Biochemist: The target is an acyl-CoA dehydrogenase family protein from Pseudomonas aeruginosa: MDFNLDDSQKKLARQIAETCRERLPERPTAHFSPEQWAVCGEAGLLGLSIPRDYGGQGLGALSTAVAMHAFGHSCADMGLVFAAAAHQFACAMPIVEFASESLRRDLLPKMASGCCR

The starting design is a 77-residue minibinder: HEKYLDEEDFKRALGLSGNAKQVLISLKPSPEDSIKIVLMILDSVKGTKYYEIVKSDFKFVAEIMGNEKLKEVIDEA

The predicted pose of the binder on its target:
Amino acid sequence: MDFNLDDSQKKLARQIAETCRERLPERPTAHFSPEQWAVCGEAGLLGLSIPRDYGGQGLGALSTAVAMHAFGHSCADMGLVFAAAAHQFACAMPIVEFASESLRRDLLPKMASGCCR
Amino acid sequence: HEKYLDEEDFKRALGLSGNAKQVLISLKPSPEDSIKIVLMILDSVKGTKYYEIVKSDFKFVAEIMGNEKLKEVIDEA
Repeated sequence: MDFNLDDSQKKLARQIAETCRERLPERPTAHFSPEQWAVCGEAGLLGLSIPRDYGGQGLGALSTAVAMHAFGHSCADMGLVFAAAAHQFACAMPIVEFASESLRRDLLPKMASGCCR
Repeated sequence: HEKYLDEEDFKRALGLSGNAKQVLISLKPSPEDSIKIVLMILDSVKGTKYYEIVKSDFKFVAEIMGNEKLKEVIDEA
């Protein structure tokens, strides 16, 4: 599977798969878990493209797609994956793009860490 | 038994392709990176009964984006 991904993107995918195996459920869950959300925040999965100045990983679009692909492929709970995607693409990224600097400073670090929905 | 496997394949195909579409729409990668993203997803859903639906969906996205090279790549996949 060679799509011209660089070594850092391959490493990112491996690290996410390991997090899913070691720290996330082996089976789908029926309920939102604050503990699982915290794991996602600690692993950087809630702020992939949020700029580093606001506590995110600052990934470009390709690396973000690689991360979300690895997460969706490796995590047994697709509901958690959908929630993390909605958090980032429906909430955080509009704030990055359109919000005032004051609002970005207040919200984005909390969103990246998983402390704010 | 096989029904549950099909459901899991569907949910994963929907999730993987849906997340990639969100990256394309929200983060607007370069035409070249868009191709890499789509091919990665298509490889992941290859062999499922949803492969052709996912291809058709990404072709529509490519048309909206105006990415003619991506359309060609999808047609050849």

Where does it sit?

Structural biologist: Its first two helices lie against a mostly helical, largely nonpolar patch. All structures and substitution effects here are computed, not measured. Each candidate alters the best binder so far, the reference, and is compared with it.

Biochemist: Binder valine 23, in helix 1, touches target Ala61, Ala65 and Phe89. Is valine 23 to isoleucine a predicted improvement?

Structural biologist: No, roughly equal, so valine stays. Isoleucine reaches target Thr64 and Met68 but gives up Ala61, perhaps an even trade.

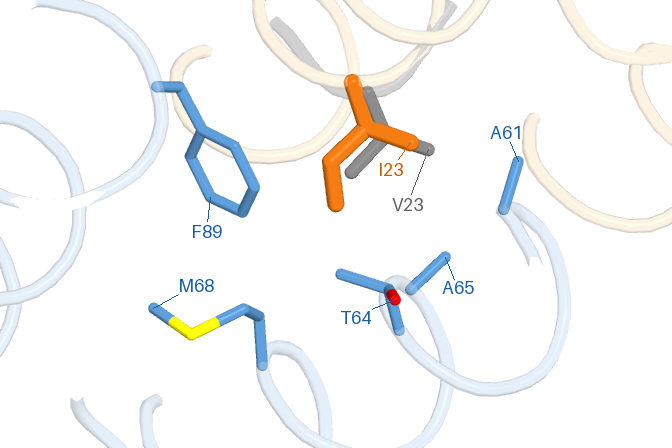
Valine 23 (gray) to isoleucine (orange), with target Thr64, Met68 and Phe89 (blue). The close-ups each come from a single predicted structure, whose polar contacts are dashed; the discussion ignores those that don't recur across predictions.

Biochemist: With valine 23 to tyrosine, does predicted binding go down?

Structural biologist: Yes, sharply. No reliable pose emerges; the ring is probably too bulky.

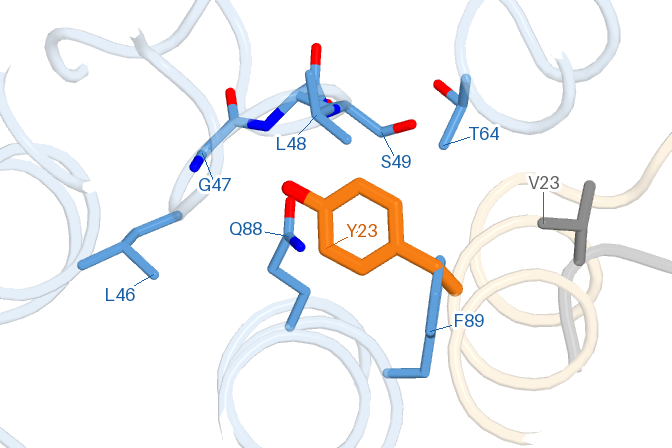
Valine 23 to tyrosine, overlaid on the earlier pose, near target Thr64 and Phe89.

Biochemist: Binder loop residue Lys11 grazes target Met78 and Phe82. Does lysine 11 to proline strengthen or weaken binding?

Structural biologist: It is predicted to strengthen it, and becomes the reference. Proline's contacts are equally faint, but binder Arg12 now meets target Met78, possibly helped by a stiffer loop.

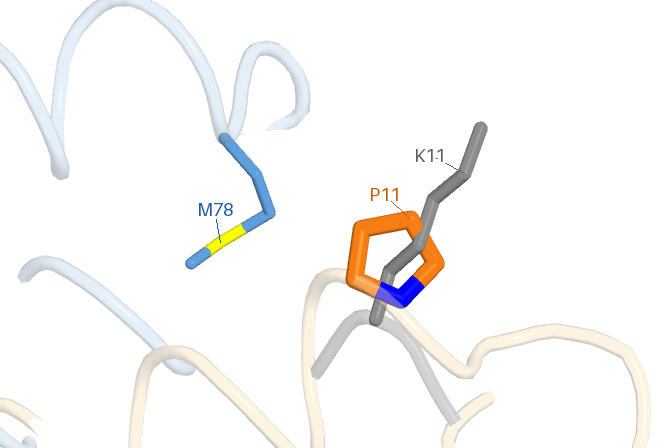
Lysine 11 to proline, beside target Met78.

Biochemist: Take valine 23 to tyrosine, serine 26 to valine and methionine 40 to phenylalanine. The serine skims target Phe89; the methionine touches Phe3, Ala65, Val66 and His69. A predicted improvement?

Structural biologist: No, a large step backward, with no dependable pose. The tyrosine, already damaging alone, could suffice.

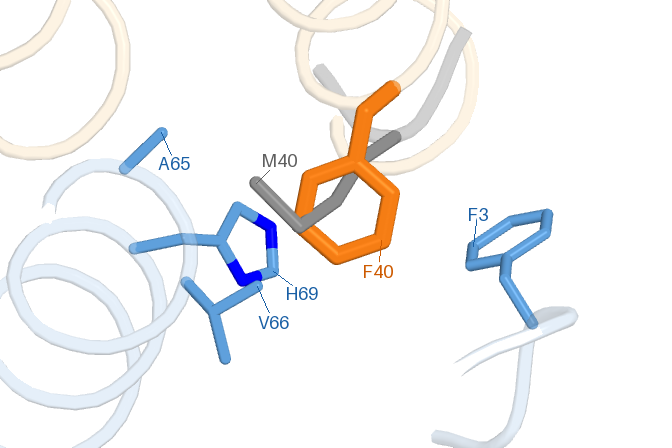
Methionine 40 to phenylalanine, with target Phe3, Val66 and His69.

Biochemist: Binder His1 has no steady target contact. After histidine 1 to proline, does predicted binding fall?

Structural biologist: No, it stays level, and histidine remains. Proline finds no lasting contact either.

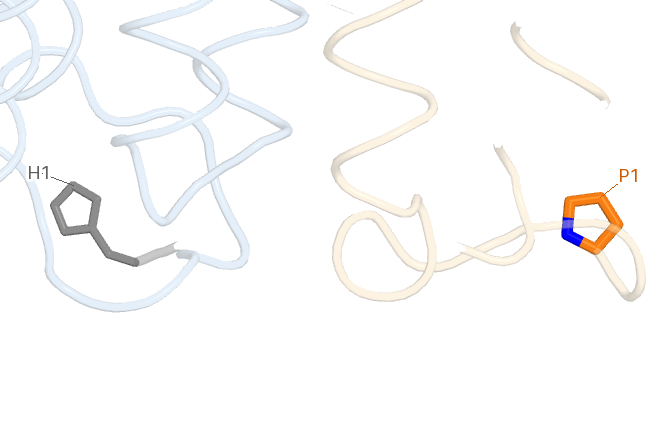
Histidine 1 to proline, with the old binder overlaid on the new pose.

Biochemist: Binder Gly15, in helix 1, scarcely reaches target Met78 and Phe82. Does glycine 15 to valine strengthen or weaken binding?

Structural biologist: The prediction is stronger binding, so valine joins the reference. It rests against target Met78 and Val81, probably filling nonpolar space that glycine leaves empty.

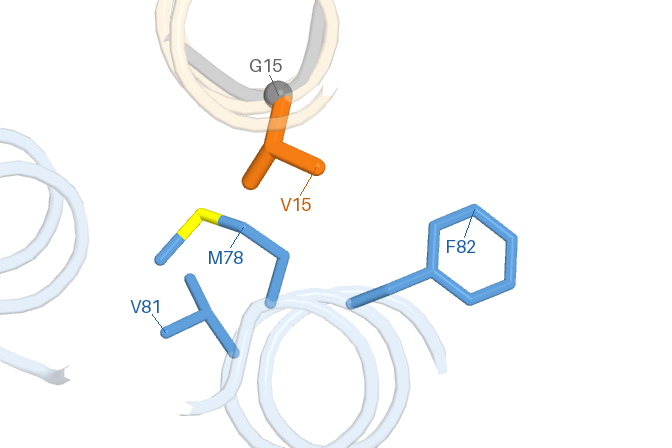
Glycine 15 to valine, with target Met78, Val81 and Phe82.

Biochemist: Consider valine 15 to isoleucine, isoleucine 41 to phenylalanine and aspartate 43 to serine. The latter two, in helix 2, touch target His69 and Phe3 respectively. Is improvement predicted?

Structural biologist: No, a step backward. Position 15 adds target Phe82 and position 41 adds Ala65, while serine nearly loses Phe3. Crowding or that loss might be responsible.

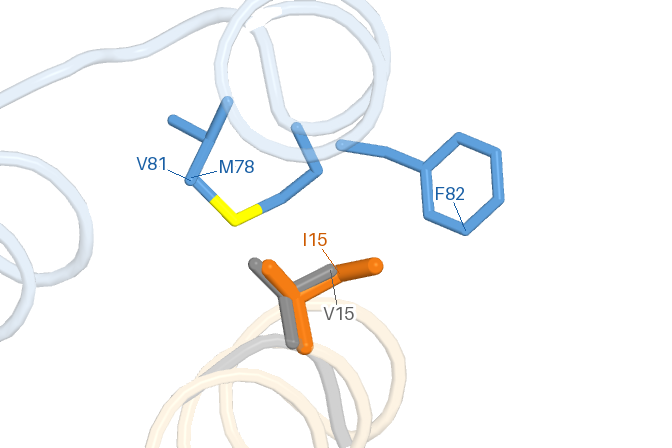
Valine 15 to isoleucine, with target Met78, Val81 and Phe82.

Biochemist: Now glutamate 2 to proline, valine 23 to isoleucine and serine 26 to valine. The glutamate has no steady target partner; the others border target Phe89. Does predicted binding drop?

Structural biologist: No, it rises, and all three enter the reference. Binder Ile23 touches target Thr64, Ala65, Met68 and Phe89, and binder Val26 reaches target Met93. Broader nonpolar contact may help, but no substitution can take sole credit, and the isoleucine alone was neutral earlier.

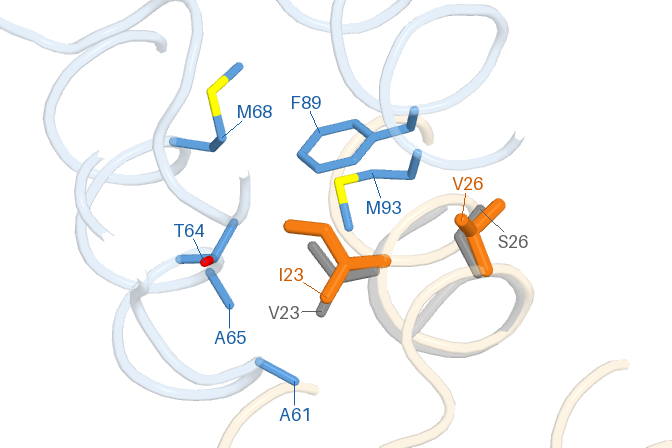
Valine 23 to isoleucine and serine 26 to valine, with target Met68, Phe89 and Met93.

Biochemist: Binder Ser44, in helix 2, hydrogen-bonds to target His69. Does serine 44 to aspartate strengthen or weaken predicted binding?

Structural biologist: Neither, so serine stays. Aspartate bonds to both target His69 and His73, but other binder contacts with those histidines disappear, perhaps cancelling the gain.

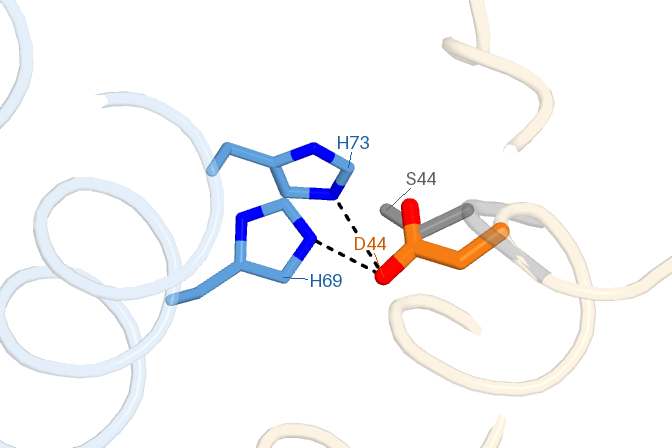
Serine 44 to aspartate, with target His69 and His73.

Biochemist: Binder Arg12, in helix 1, hydrogen-bonds to the target backbone at Gly72, His73 and Cys75. Is arginine 12 to tyrosine a predicted improvement?

Structural biologist: No, a step backward. Tyrosine bonds only to target His73. Its single hydroxyl presumably cannot replace arginine's several hydrogen-bond donors.

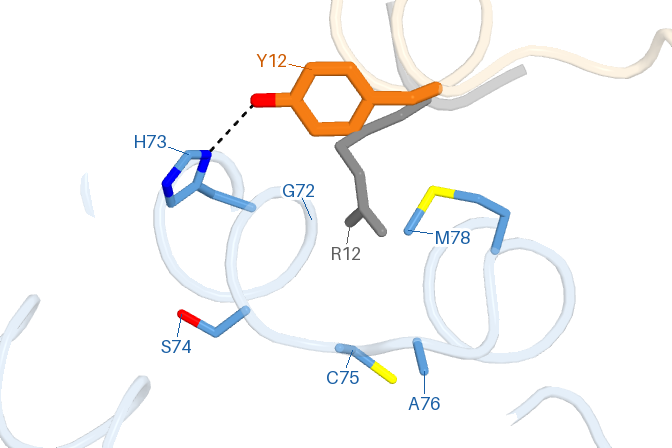
Arginine 12 to tyrosine, with target Gly72, His73 and Cys75.

Biochemist: Binder Asn19, in helix 1, brushes target Met68, Val81 and Ala85. Does asparagine 19 to threonine lower predicted binding?

Structural biologist: No, it holds level, and asparagine remains. Threonine settles against target Met68 and Ala85 without evident benefit.

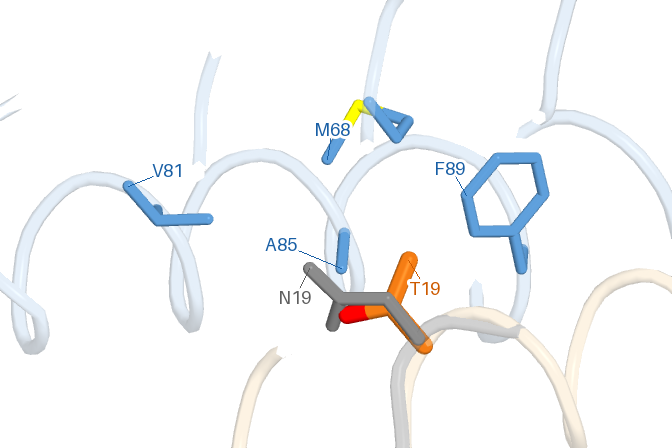
Asparagine 19 to threonine, with target Met68 and Ala85.

Biochemist: Further along, binder Leu27 contacts target Ser49, Ala61, Thr64 and Met93. Does leucine 27 to tryptophan strengthen or weaken binding?

Structural biologist: It is predicted to weaken it greatly. Tryptophan gains target Phe89 but loses Ser49 and Thr64, suggesting it cannot fit leucine's niche.

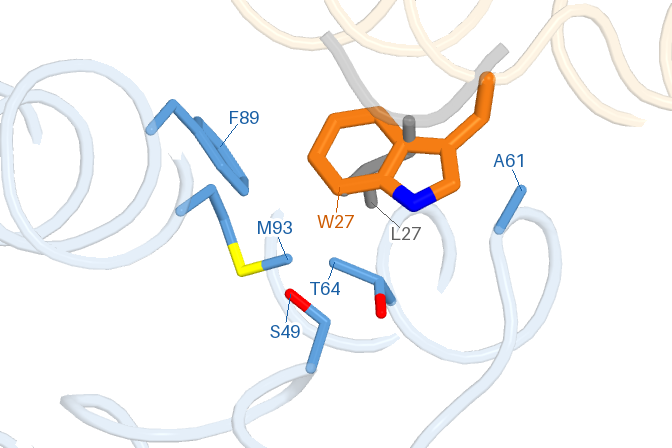
Leucine 27 to tryptophan, with target Ser49, Thr64 and Phe89.

Biochemist: Next come phenylalanine 10 to tyrosine, leucine 16 to isoleucine and isoleucine 41 to valine. The phenylalanine grazes target Met78; the others touch His69, the leucine also Gly72. Any predicted improvement?

Structural biologist: No, a major setback, without a trustworthy pose. Disturbed packing around target His69 is possible, but the effects cannot be separated.

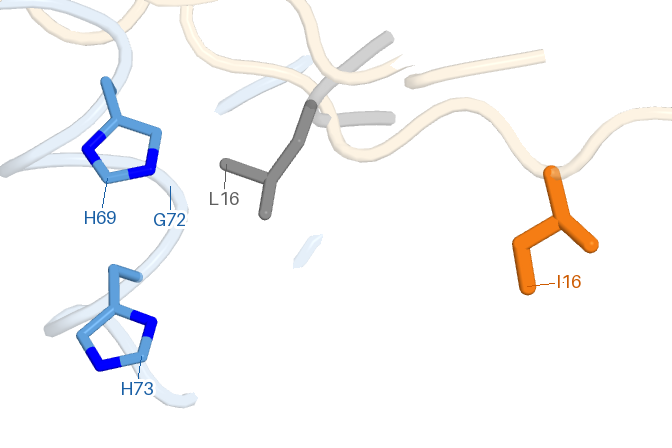
Leucine 16 to isoleucine, overlaid on the earlier pose, near target His69 and Gly72.

Biochemist: Binder Lys28, in a loop, lacks a steady target partner. After lysine 28 to arginine, does predicted binding decline?

Structural biologist: No, it stays level, so lysine remains. Arginine forms a salt bridge with target Glu97, perhaps too exposed to matter.

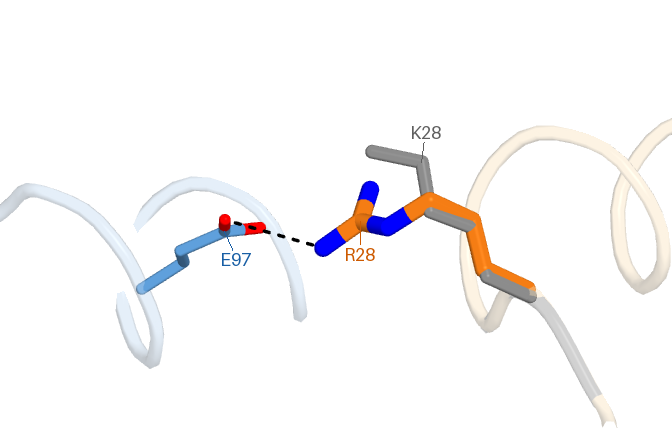
Lysine 28 to arginine, with target Glu97.

Biochemist: What about methionine 40 to leucine, phenylalanine 60 to lysine and glutamate 76 to asparagine? Only the methionine steadily touches the target, at Ala65, Val66 and His69. Stronger or weaker?

Structural biologist: Predicted binding is weaker. Leucine trades target Ala65 for Met1, though losing phenylalanine from helix 3 might also unsettle the binder's fold.

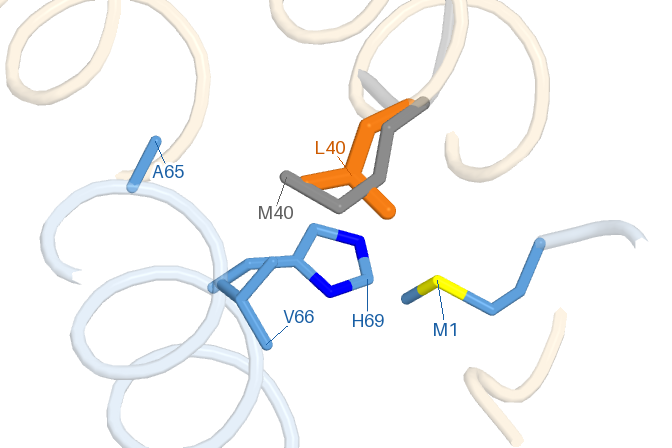
Methionine 40 to leucine, with target Met1, Ala65 and His69.

Biochemist: Take leucine 16 to glutamine, leucine 27 to tryptophan and isoleucine 37 to tryptophan. The leucines sit as described; the isoleucine touches target Leu62 and Ala65. Is this candidate a predicted improvement?

Structural biologist: No, far worse, and its placement is uncertain. Tryptophan at 27 is harmful alone, so the others cannot be judged.

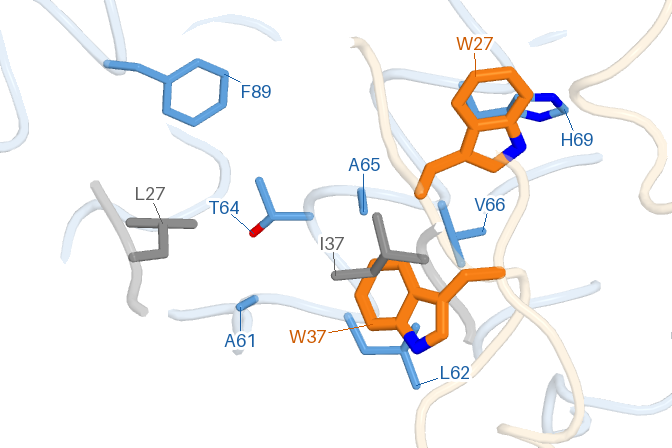
Leucine 27 and isoleucine 37 to tryptophan, overlaid on the earlier pose, near target Ala61, Leu62 and Ala65.

Biochemist: Consider isoleucine 23 to valine, leucine 27 to glycine and lysine 36 to aspartate. The first two share target Thr64; the lysine touches Leu62. Does predicted binding go down?

Structural biologist: Yes, steeply, leaving no credible pose. Glycine plausibly empties leucine's niche and loosens the helix, though it is not examined alone.

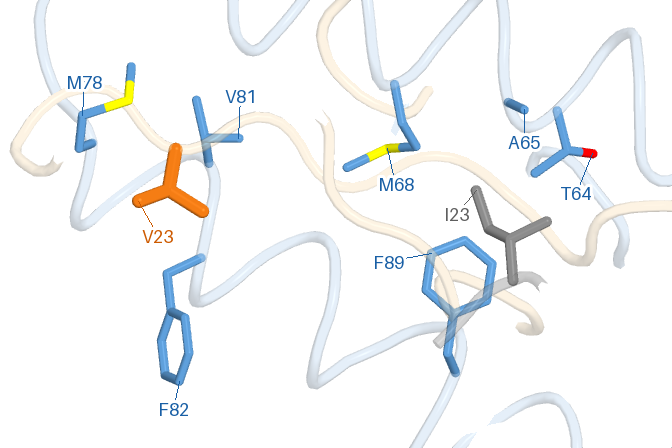
Isoleucine 23 to valine, overlaid on the earlier pose, near target Thr64, Met68 and Phe89.

Biochemist: Now arginine 12 to lysine, proline 29 to leucine and aspartate 33 to glutamate. The originals meet the target's backbone around His73, its Ala61 and its Leu62, respectively. Stronger or weaker?

Structural biologist: Much weaker in prediction, with no settled pose. Lysine may not reproduce arginine's hydrogen bonds, but either other substitution could contribute.

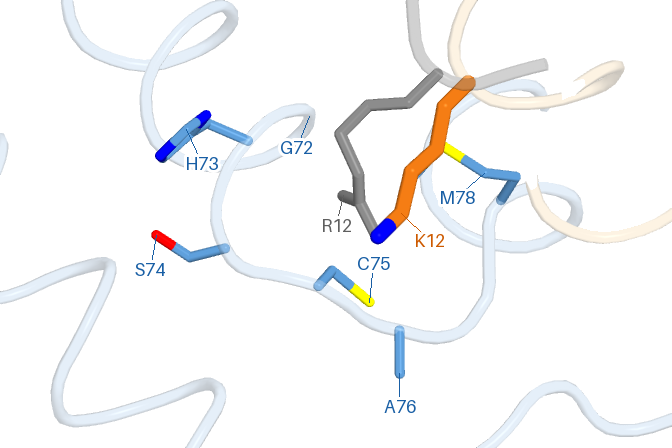
Arginine 12 to lysine, with target Gly72, His73 and Cys75.

Biochemist: Take histidine 1 to proline, tyrosine 4 to leucine and asparagine 19 to threonine. Only the asparagine brushes the target, around Met68. A predicted improvement?

Structural biologist: No, roughly equal, so the reference stands. Threonine again meets target Met68 and Ala85, proline grazes target Met1, and leucine finds no steady partner.

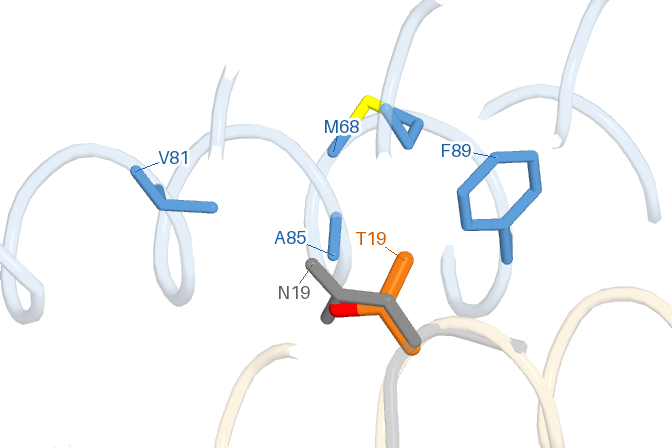
Asparagine 19 to threonine, with target Met68, Val81 and Ala85.

Biochemist: Which design is best overall?

Structural biologist: This one, predicted to bind far better than the start: HPKYLDEEDFPRALVLSGNAKQILIVLKPSPEDSIKIVLMILDSVKGTKYYEIVKSDFKFVAEIMGNEKLKEVIDEA

It carries prolines at 2 and 11, valines at 15 and 26, and isoleucine at 23, and its interface is confidently modelled.

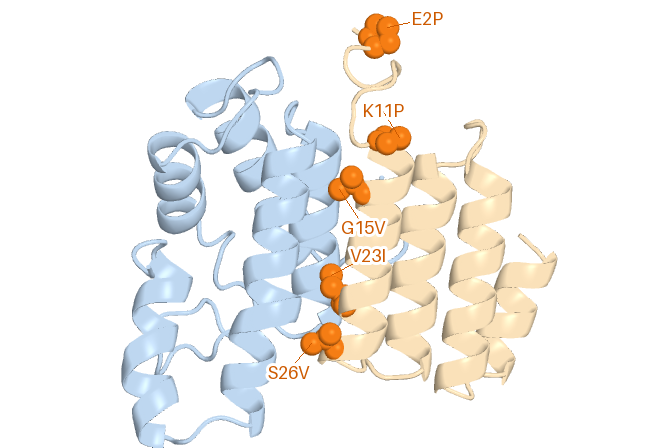
The final complex, with the target pale blue, the binder pale orange and substituted side chains as orange spheres.

Biochemist: What does this target want from a binder?

Structural biologist: The predictions favor arginine at binder position 12, bonding to the target backbone, followed by moderately sized nonpolar side chains along helix 1. That means valine at 15 against target Met78 and Val81, valine or isoleucine at 23 against Ala65 and Phe89, and leucine at 27 against Ser49, Thr64 and Met93. Proline suits position 11.

Binder Leu16, Val26, Ile37, Met40 and Ile41 extend the nonpolar face, though their evidence comes only from combined substitutions. Position 44 accepts serine or aspartate for bonding to target His69.

The predictions argue against large aromatics at 23 and 27 and against replacing the arginine. Extra contacts at 19, 28 or 44 bring no clear gain.